# Side-chain requirements of a nanobody directed at a Lysobacter TfoX domain protein

The starting design is a nanobody (VHH) modelled against a TfoX N-terminal domain-containing protein from Lysobacter. All structures and binding changes described here come from computational assessment of predicted interfaces, not from measurement.

Target sequence: MPDSKPPRHIPRDGAFSGLSMPAVAHLLADGDRIVGGIARRYGEYALVLGGRVMASTESPGMAIAMLRHARVTLSSGPVPLSIDIAPDLQLPAMEEAASEGMELEAWLAALETERRERADGRGATRQ

Starting nanobody: QVKLQESGGGLVQPGGSLRLSCASSVPLDSIFLFGWYRQAPGKQRELVAGILLDGSTNYADSVKGRFTISRDDAKNTVFLQMNSLTTEDTAVYYCNAVRYEGWDFPHYWGQGTQVTVSS

Backbone model:
């Protein structure tokens, strides 16, 4: 019987409630209440909203882009939302952007375009 | 595809109460944000209340203390309890759900239910 993965290290700080994964970014309501963020796991970055993993990516830049998109989508909601990004996410994203020959903000804009195109392609394939 | 159906609207006198329901065609744990919005004639649609998957809630200042959003996962239904209604609450009320769908968070909307507060 193939068995489960080795036990994960469970950090005491920065972890999301109900998840055993360290947080590298937070989505904040009212400036201080954690409602989501990005967790680090097994060489991947997971988007967490409401205590649930919603998506994962190996790209630190795409993780930030997805979190920014979530913030924009949710900001039509009842409270202002903000993002707090730890160096453990920001530095790898800057390195990724540099490998593409870009500053971080330009790289994130390109990734948002890619995200939108994937969403549009999902709609287009329905015809 | 997520289909949402609002119910519970109607005519009520000032100071009265109504409870709106929003039935979802999918389990609520696949939806990370529900919102109630309203649109009065000649006005833009505005957010009234929201509830996240973790149960946390937020409200527009104009309804805070009078309205309560809640969810019942067993019934696949989100509710808006509306107390101490005034004529300013007259509007079509819409349910909104935000779902994760592969690199995007599309919004789904119901068709709306009319709430009319008049003496």
């Amino acid at each position: 019987m193939p068995d489960s993965k080795p036990p994960r290290h469970i950090p005491r700080d920065g972890a999301f409630s109900g998840l055993s994964m360290p947080a590298v970014a937070h989505l904040l309501a009212d400036g201080d209440r954690i409602v989501g963020g990005i967790a680090r796991r097994y060489g991947e970055y997971a988007l967490v909203l409401g205590g649930r993993v919603m998506a994962s990516t190996e790209s630190p830049g795409m993780a930030i882009a997805m979190l920014r998109h979530a913030r924009v989508t949710l900001s039509s909601g009842p409270v202002p939302l903000s993002i707090d990004i730890a160096p453990d996410l920001q530095l790898p994203a800057m390195e990724e952007a540099a490998s593409e020959g870009m500053e971080l903000e330009a790289w994130l804009a390109a990734l948002e375009t890619e995200r939108r195109e994937r969403a549009d392609g999902r709609g287009a394939t329905r015809q | 595809q997520v289909k949402l159906q609002e119910s519970g609207g109607g005519l009520v006198q000032p100071g009265g109460s109504l409870r709106l329901s929003c039935a979802s065609s999918v389990p609520l744990d696949s939806i990370f944000l529900f919102g109630w919005y309203r649109q009065a004639p000649g006005k833009q649609r505005e957010l009234v209340a929201g509830i996240l998957l973790d149960g946390s809630t937020n409200y527009a200042d104009s309804v805070k203390g009078r309205f309560t959003i809640s969810r019942d996962d067993a019934k696949n239904t989100v509710f808006l309890q509306m107390n101490s209604l005034t004529t300013e609450d007259t509007a079509v009320y819409y349910c909104n759900a935000v779902r994760y769908e592969g690199w995007d968070f599309p919004h789904y909307w119901g068709q709306g239910t009319q709430v009319t507060v008049s003496s």

Residues are numbered sequentially along each chain, not by an antibody scheme. CDR3 lies against the target's helices: Trp103 meets Met62, Met66, Arg115 and Arg118, Asp104 forms a salt bridge with Arg115, and Phe105 touches Leu49, His69, Ala70 and Thr73. CDR1 covers target Leu49 and Leu74, while CDR2 reaches Val35, Arg52 and the Pro78–Val79 loop. Each variant is built on, and compared with, the best design so far, called the baseline.

## 1. Ser56→Ala/Asn58→Ser

In CDR2, Ser56 grazes target Arg33, and Asn58 rests against target Pro78 and Val79. Predicted affinity is essentially unchanged, and the baseline stays. Ala56 settles against Arg33 while Ser58 draws away from the loop, so a gain may offset a loss.

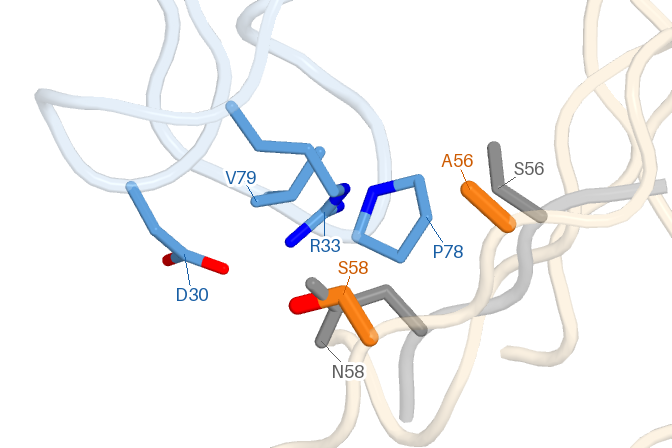
Ser56→Ala/Asn58→Ser near target Arg33, Pro78 and Val79, with old side chains gray, new ones orange and target residues blue. The close-ups each come from a single predicted structure, whose polar contacts are dashed; some don't hold up in repeat predictions, and the text doesn't count them.

## 2. Glu101→Val

Glu101 in CDR3 has no consistent contact with the target. With valine, the modelled interaction gets weaker, and the substitution is dropped. No reliable pose emerges, and the contacts do not explain the loss.

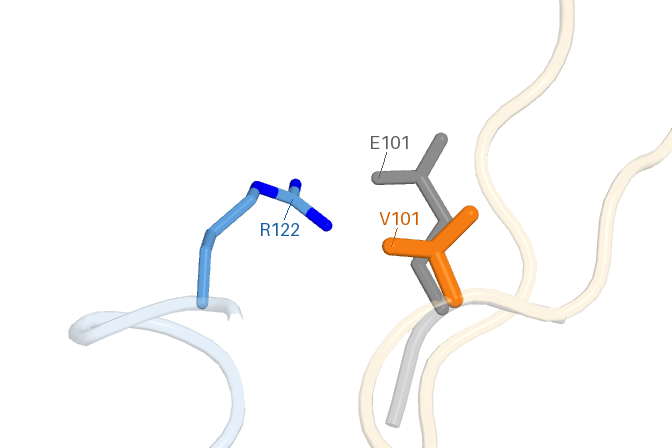
Glu101→Val with target Arg122.

## 3. Leu52→Phe

Leu52 in CDR2 lies against Val35, on a target strand. Phenylalanine is predicted to boost binding and enters the baseline. It keeps the Val35 contact, and its larger ring probably covers this nonpolar surface more fully. Elsewhere, binder Asn58 gains a hydrogen bond to target Arg33, and Tyr100 replaces Trp103 against target Met66.

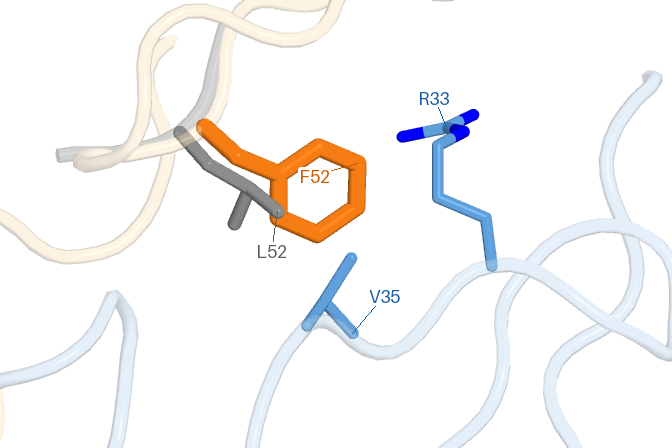
Leu52→Phe beside target Arg33 and Val35.

## 4. Phe52→Tyr

This substitution adds a hydroxyl to the ring touching target Val35. Predicted affinity falls, so phenylalanine stays. Tyr52 still meets Val35, but binder Asp29 loses a salt bridge to target Arg52. The hydroxyl may be awkward to accommodate on a nonpolar patch.

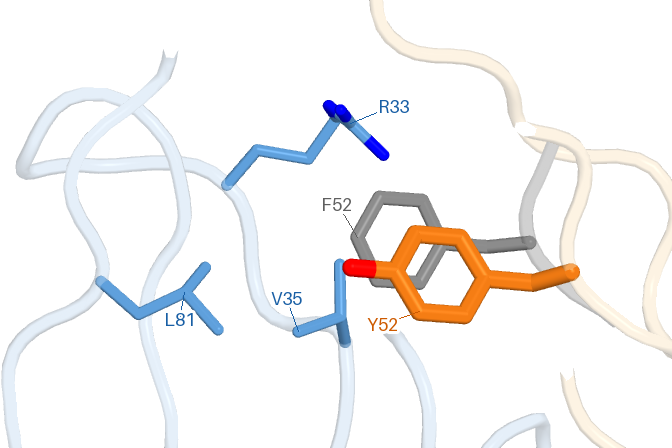
Phe52→Tyr near target Arg33, Val35 and Leu81.

## 5. Asp29→Glu/Phe32→Gln/Tyr100→Leu/Asp104→Gln

The binder's two aspartates pair with target Arg52 and Arg115, respectively. Phe32 covers a patch including target Leu49 and Leu74, and Tyr100 spans Leu47, Met54, Ala55 and Met66. The variant is a far poorer predicted binder and is discarded. It has no dependable pose. Removing two rings and a charge plausibly contributes, but the effects cannot be separated.

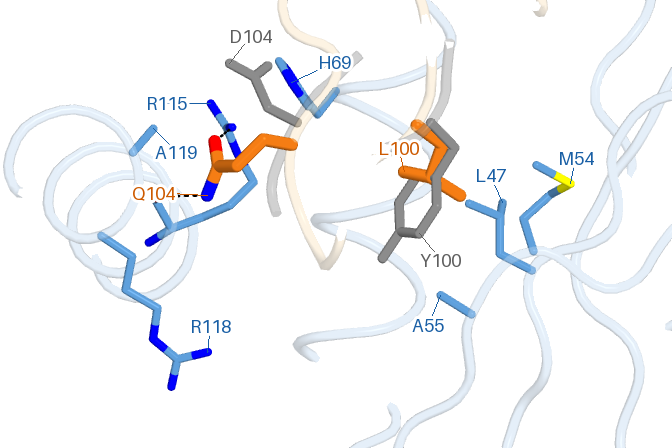
Asp104→Gln and Tyr100→Leu near target Met54, Ala55, His69 and Arg115.

## 6. Ile31→Met/Leu53→Val/Asp54→Asn/Gly102→Asn

Ile31 makes no lasting contact, Leu53 touches target Gly50 and Arg52, Asp54 brushes Ile34 and Gly50, and the Gly102 backbone hydrogen-bonds to Arg122. Predicted affinity rises, and all four substitutions are carried forward. Met31 stays off the target, Val53 keeps leucine's partners, Asn54 closes on Gly50, and Asn102 bonds to the Ala119 backbone. Binder Tyr100 also reaches target Asp13. The closer fit may help, though no single substitution can be credited.

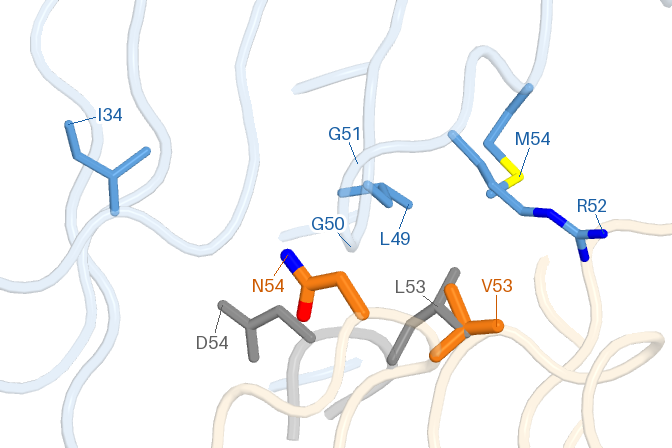
Leu53→Val and Asp54→Asn around target Gly50 and Arg52.

## 7. Phe52→Leu/Asn54→Asp/Asn102→Gly/Trp103→Phe

Three reversions accompany a smaller ring at 103. Phe52 and Asn54 share target Gly50, Asn102 bonds to Ala119, and Trp103 contacts Ile10, Pro11, Arg115 and Arg118. The modelled interaction gets weaker, leaving the baseline in place. Asp54 gains a salt bridge to target Arg33 and Phe103 finds new neighbours, but the Asn102 hydrogen bond and the salt bridge from Asp104 to target Arg115 disappear, perhaps outweighing those gains.

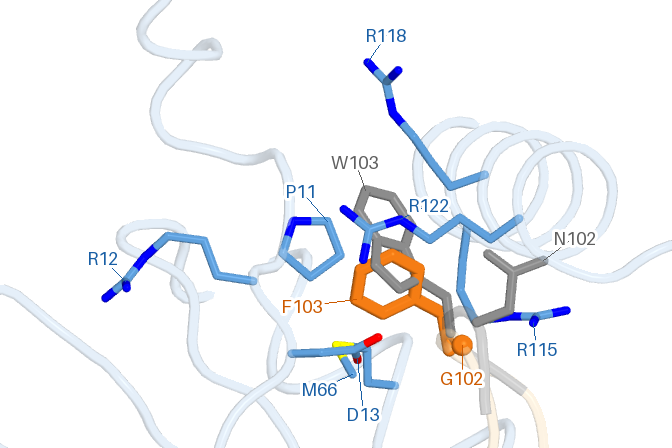
Trp103→Phe and Asn102→Gly near target Pro11, Arg115, Arg118 and Arg122.

## 8. Asp29→Gly/Phe52→Leu/Trp103→Asn/His107→Ser

Asp29 bonds through its backbone to target Arg52, Phe52 covers Val35 and Gly50, Trp103 lies between Pro11 and Arg118, and His107 bonds to the Thr73 backbone. Predicted affinity is much lower, and the set is rejected. The pose shifts: Leu52 moves to target Val79, Ser107 loses contact, and Asn103 keeps only its backbone bond to Arg115. Lost aromatic packing is a likely contributor.

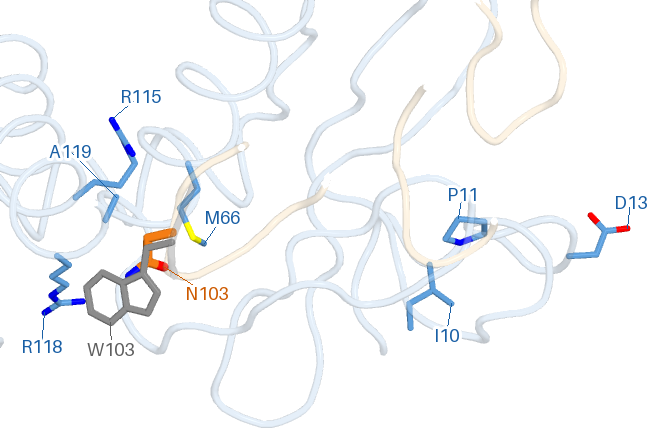
Trp103→Asn among target Ile10, Pro11, Arg115 and Arg118.

## 9. Ser30→Thr/Phe52→Ser

Ser30 in CDR1 only skims target Arg52, whereas Phe52 sits on Val35 and Gly50. The pair is predicted to diminish binding sharply and is not kept. The model cannot place the nanobody with confidence. A small polar serine would leave Val35 uncovered, although Thr30 may share responsibility.

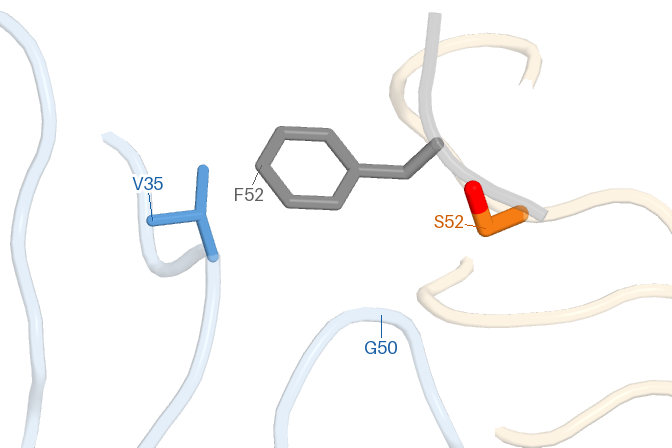
Phe52→Ser beside target Val35 and Gly50.

## 10. Asp29→Val/Val53→Glu/Asn102→Tyr/Asp104→Val

Asp29 and Val53 both contact target Arg52. Asn102 bonds to target Ala119, and Asp104 to His69 and Arg115. Predicted affinity falls steeply, so the baseline stands. No trustworthy pose remains. Valine at 104 can form neither of aspartate's side-chain bonds, which is one possible cause among several.

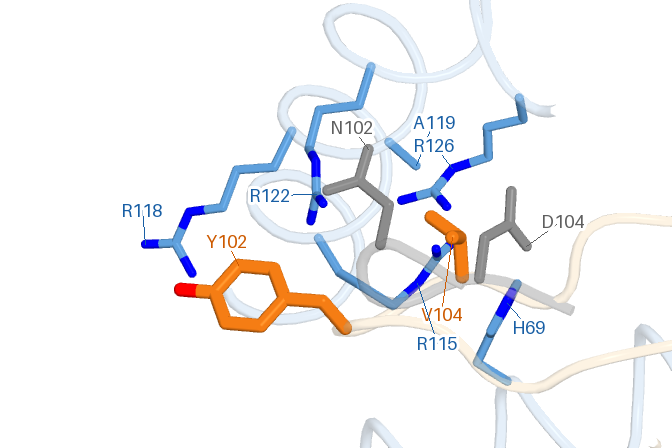
Asn102→Tyr and Asp104→Val near target His69, Arg115 and Ala119.

## 11. Phe32→Asn/Asn54→Thr/Ser56→Gln/Asp104→Leu

Phe32 covers target Leu49, Met54 and Leu74, Asn54 touches Gly50, Ser56 grazes Arg33 and Val35, and Asp104 pairs with Arg115. The modelled interaction gets much weaker, and the variant is set aside. Its placement is uncertain. A polar group facing the leucines and a nonpolar one facing the arginine both look like mismatches.

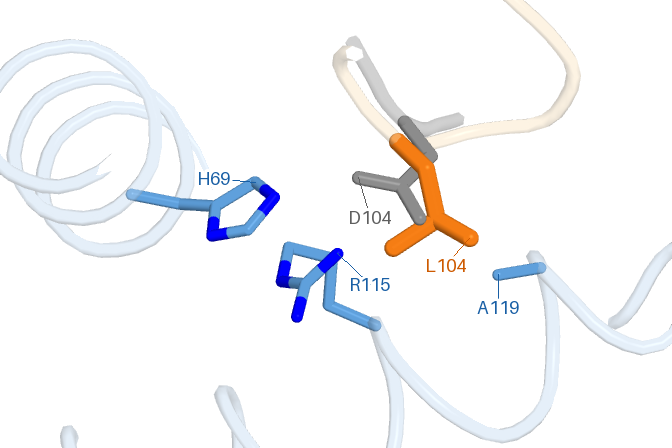
Asp104→Leu with target His69, Arg115 and Ala119.

## 12. Val53→Leu/Tyr59→Trp/Tyr100→Ala/Asn102→Arg

Val53 meets target Gly50 and Arg52, Tyr59 brushes Val79, and Asn102 bonds to Ala119. Tyr100 hydrogen-bonds to target Asp13 and lies across Met54, Ala55 and Met66. This is a much poorer predicted binder, and the baseline is unchanged. Without a credible pose the cause is unclear, but alanine could replace neither tyrosine's ring nor its hydroxyl.

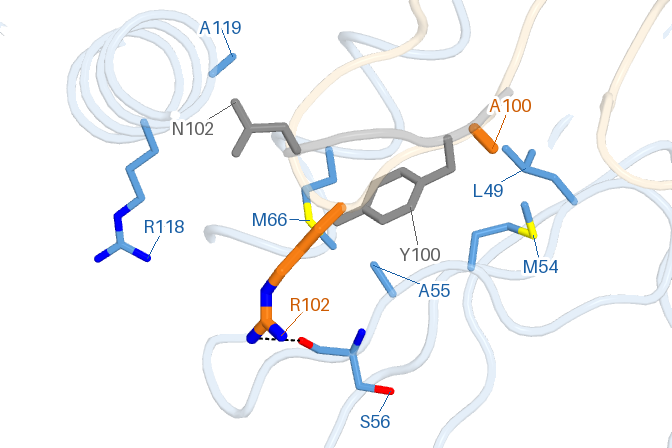
Tyr100→Ala and Asn102→Arg near target Met54, Met66 and Ala119.

## 13. Trp103→Phe

Here Trp103, which contacts target Ile10, Pro11, Arg115 and Arg118, is changed alone. Predicted affinity is lower, and tryptophan is retained. Phe103 touches Met66 and Arg118 and keeps the backbone bond to Arg115, but loses Ile10 and Pro11. The larger indole seems better able to fill the space between loop and helix.

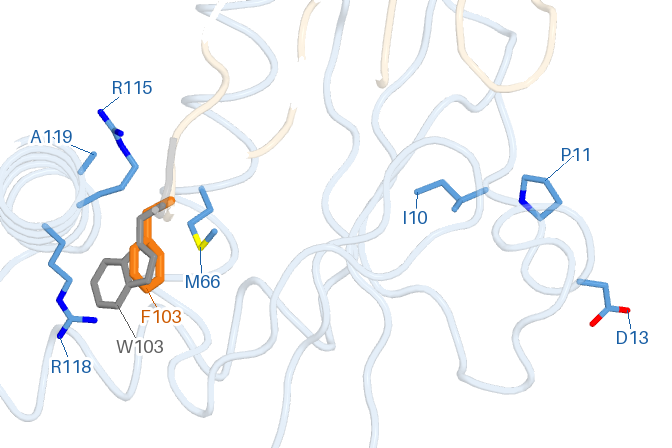
Trp103→Phe among target Ile10, Pro11, Met66 and Arg118.

## 14. Phe32→Leu/Phe34→Tyr

In CDR1, Phe32 rests on target Leu49, Met54 and Leu74, while Phe34 has no persistent contact. The modelled interaction gets stronger, and this variant becomes the baseline. Leu32 keeps all three partners, and Tyr34 remains off the target. Binder Leu33, Glu46 and Leu47 gain contacts with target Leu74, Pro78 and Val79, respectively. Either substitution might allow this closer seating.

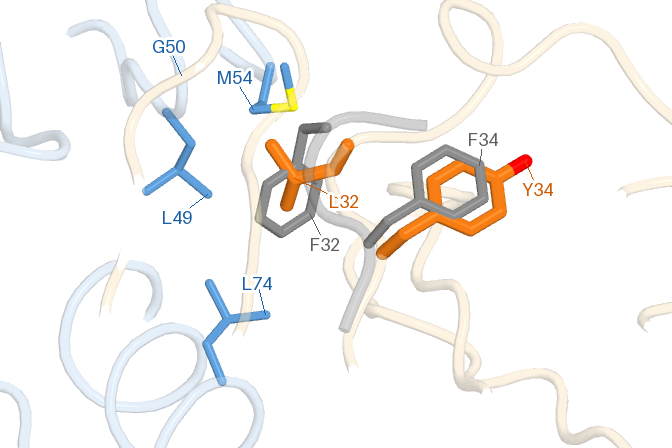
Phe32→Leu/Phe34→Tyr near target Leu49, Met54 and Leu74.

## 15. Phe52→Thr

The ring against target Val35 and Gly50 is exchanged for a short, branched side chain. This alone is predicted to diminish binding greatly, so Phe52 stays. No convincing pose is found. Threonine is probably too small and polar for the patch, consistent with the earlier serine variant.

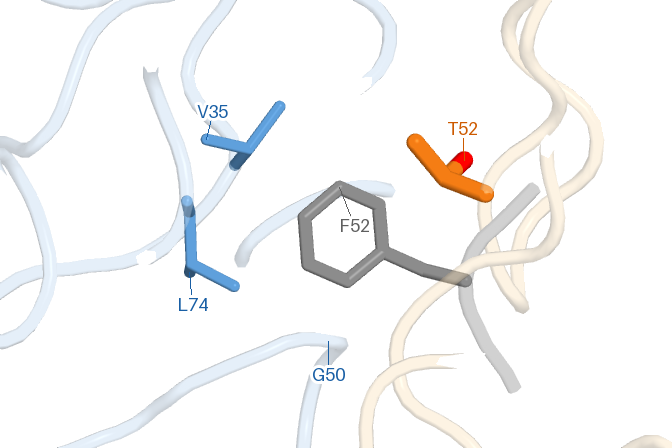
Phe52→Thr near target Val35, Gly50 and Leu74.

## 16. Asn58→Leu

Asn58 in CDR2 presents a polar amide to target Val79. With leucine, predicted affinity is higher, and the substitution joins the baseline. Leu58 keeps that contact, and binder Asn54 gains a hydrogen bond to the target's Gly50 backbone. A hydrocarbon side chain probably suits valine better than asparagine or serine does.

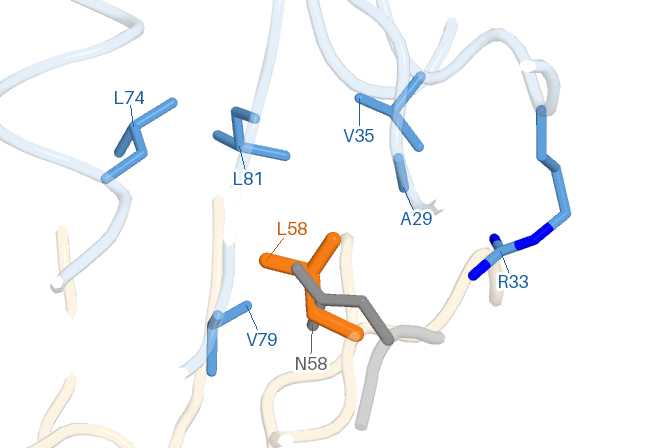
Asn58→Leu near target Val35, Val79 and Leu81.

## 17. Leu33→Ile/Tyr59→Trp/Tyr100→Asn/Asp104→Gln

Leu33 touches target Leu74, Tyr59 skims Pro78 and Val79, Tyr100 reaches from Asp13 to Met66, and Asp104 bonds to His69 and Arg115. Predicted affinity falls a long way, and nothing is carried forward. Ile33 retreats from Leu74, Trp59 makes only glancing contacts, and Asn100 retains only Met54. Gln104 trades the salt bridge for a hydrogen bond and loses His69. These losses probably accumulate.

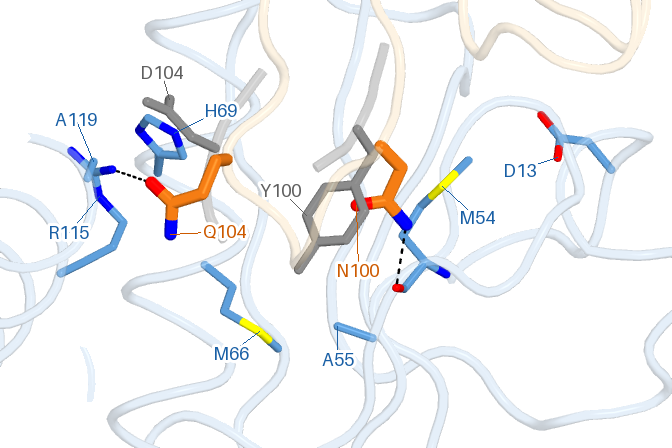
Asp104→Gln and Tyr100→Asn near target Asp13, Met54, His69 and Arg115.

## 18. Asn102→Arg/Trp103→Arg

Asn102 bonds to the backbone of target Arg118 and Ala119, while Trp103 contacts Ile10, Pro11, Met66, Arg115 and Arg118. The variant is a poorer predicted binder and is not adopted. Arg102 loses both hydrogen bonds. Arg103 reaches target Met62 but leaves Ile10 and Pro11, and its charge sits close to Arg118, where repulsion is likely.

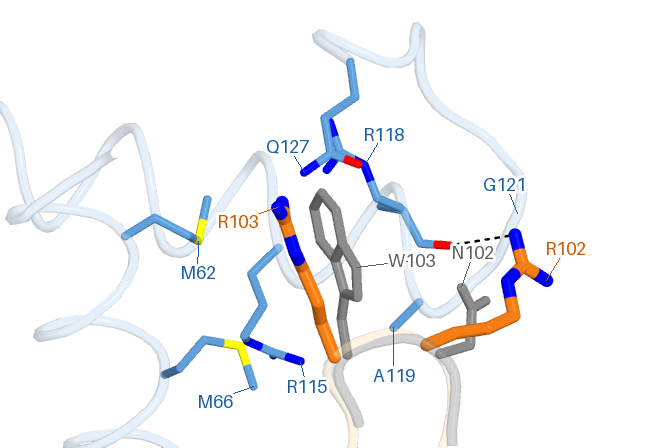
Trp103→Arg/Asn102→Arg near target Met62, Arg115 and Arg118.

## What the predictions favor

The best design is variant 16, a far better predicted binder than the start, with a confidently modelled interface. It carries Ile31→Met/Phe32→Leu/Phe34→Tyr/Leu52→Phe/Leu53→Val/Asp54→Asn/Asn58→Leu/Gly102→Asn.

Final nanobody: QVKLQESGGGLVQPGGSLRLSCASSVPLDSMLLYGWYRQAPGKQRELVAGIFVNGSTLYADSVKGRFTISRDDAKNTVFLQMNSLTTEDTAVYYCNAVRYENWDFPHYWGQGTQVTVSS

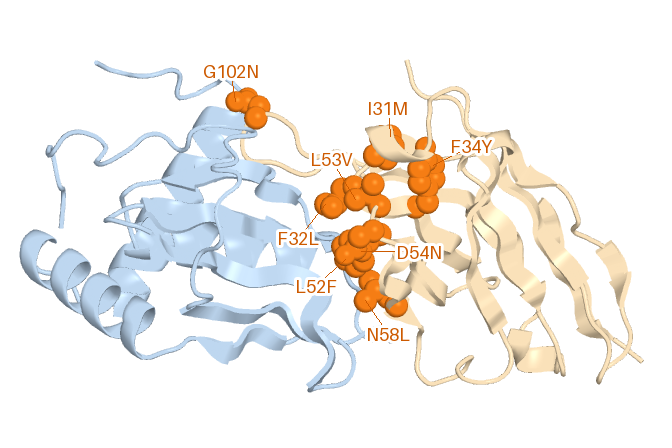
The final complex, with the target pale blue, the binder pale orange and side chains that differ from the start as orange spheres.

The predictions favor nonpolar side chains over the target's Val35, Leu49, Leu74 and Val79. Single substitutions support phenylalanine at binder position 52, ahead of leucine, tyrosine and especially threonine, and leucine at 58. Position 32 accommodates leucine or phenylalanine.

In CDR3, tryptophan is preferred at 103, between the target's N-terminal loop and Arg118. Tyr100 combines a ring over target Met54 and Met66 with a hydroxyl for Asp13, Asn102 bonds to helix backbone, and Asp104 complements His69 and Arg115, although these three were only changed in combinations. Phe105 also lies in the interface but was never varied.

The models argue against small polar residues at binder positions 32 and 52, shrinking the rings at 100 and 103, neutralising 104, and placing positive charge beside the target's Arg118.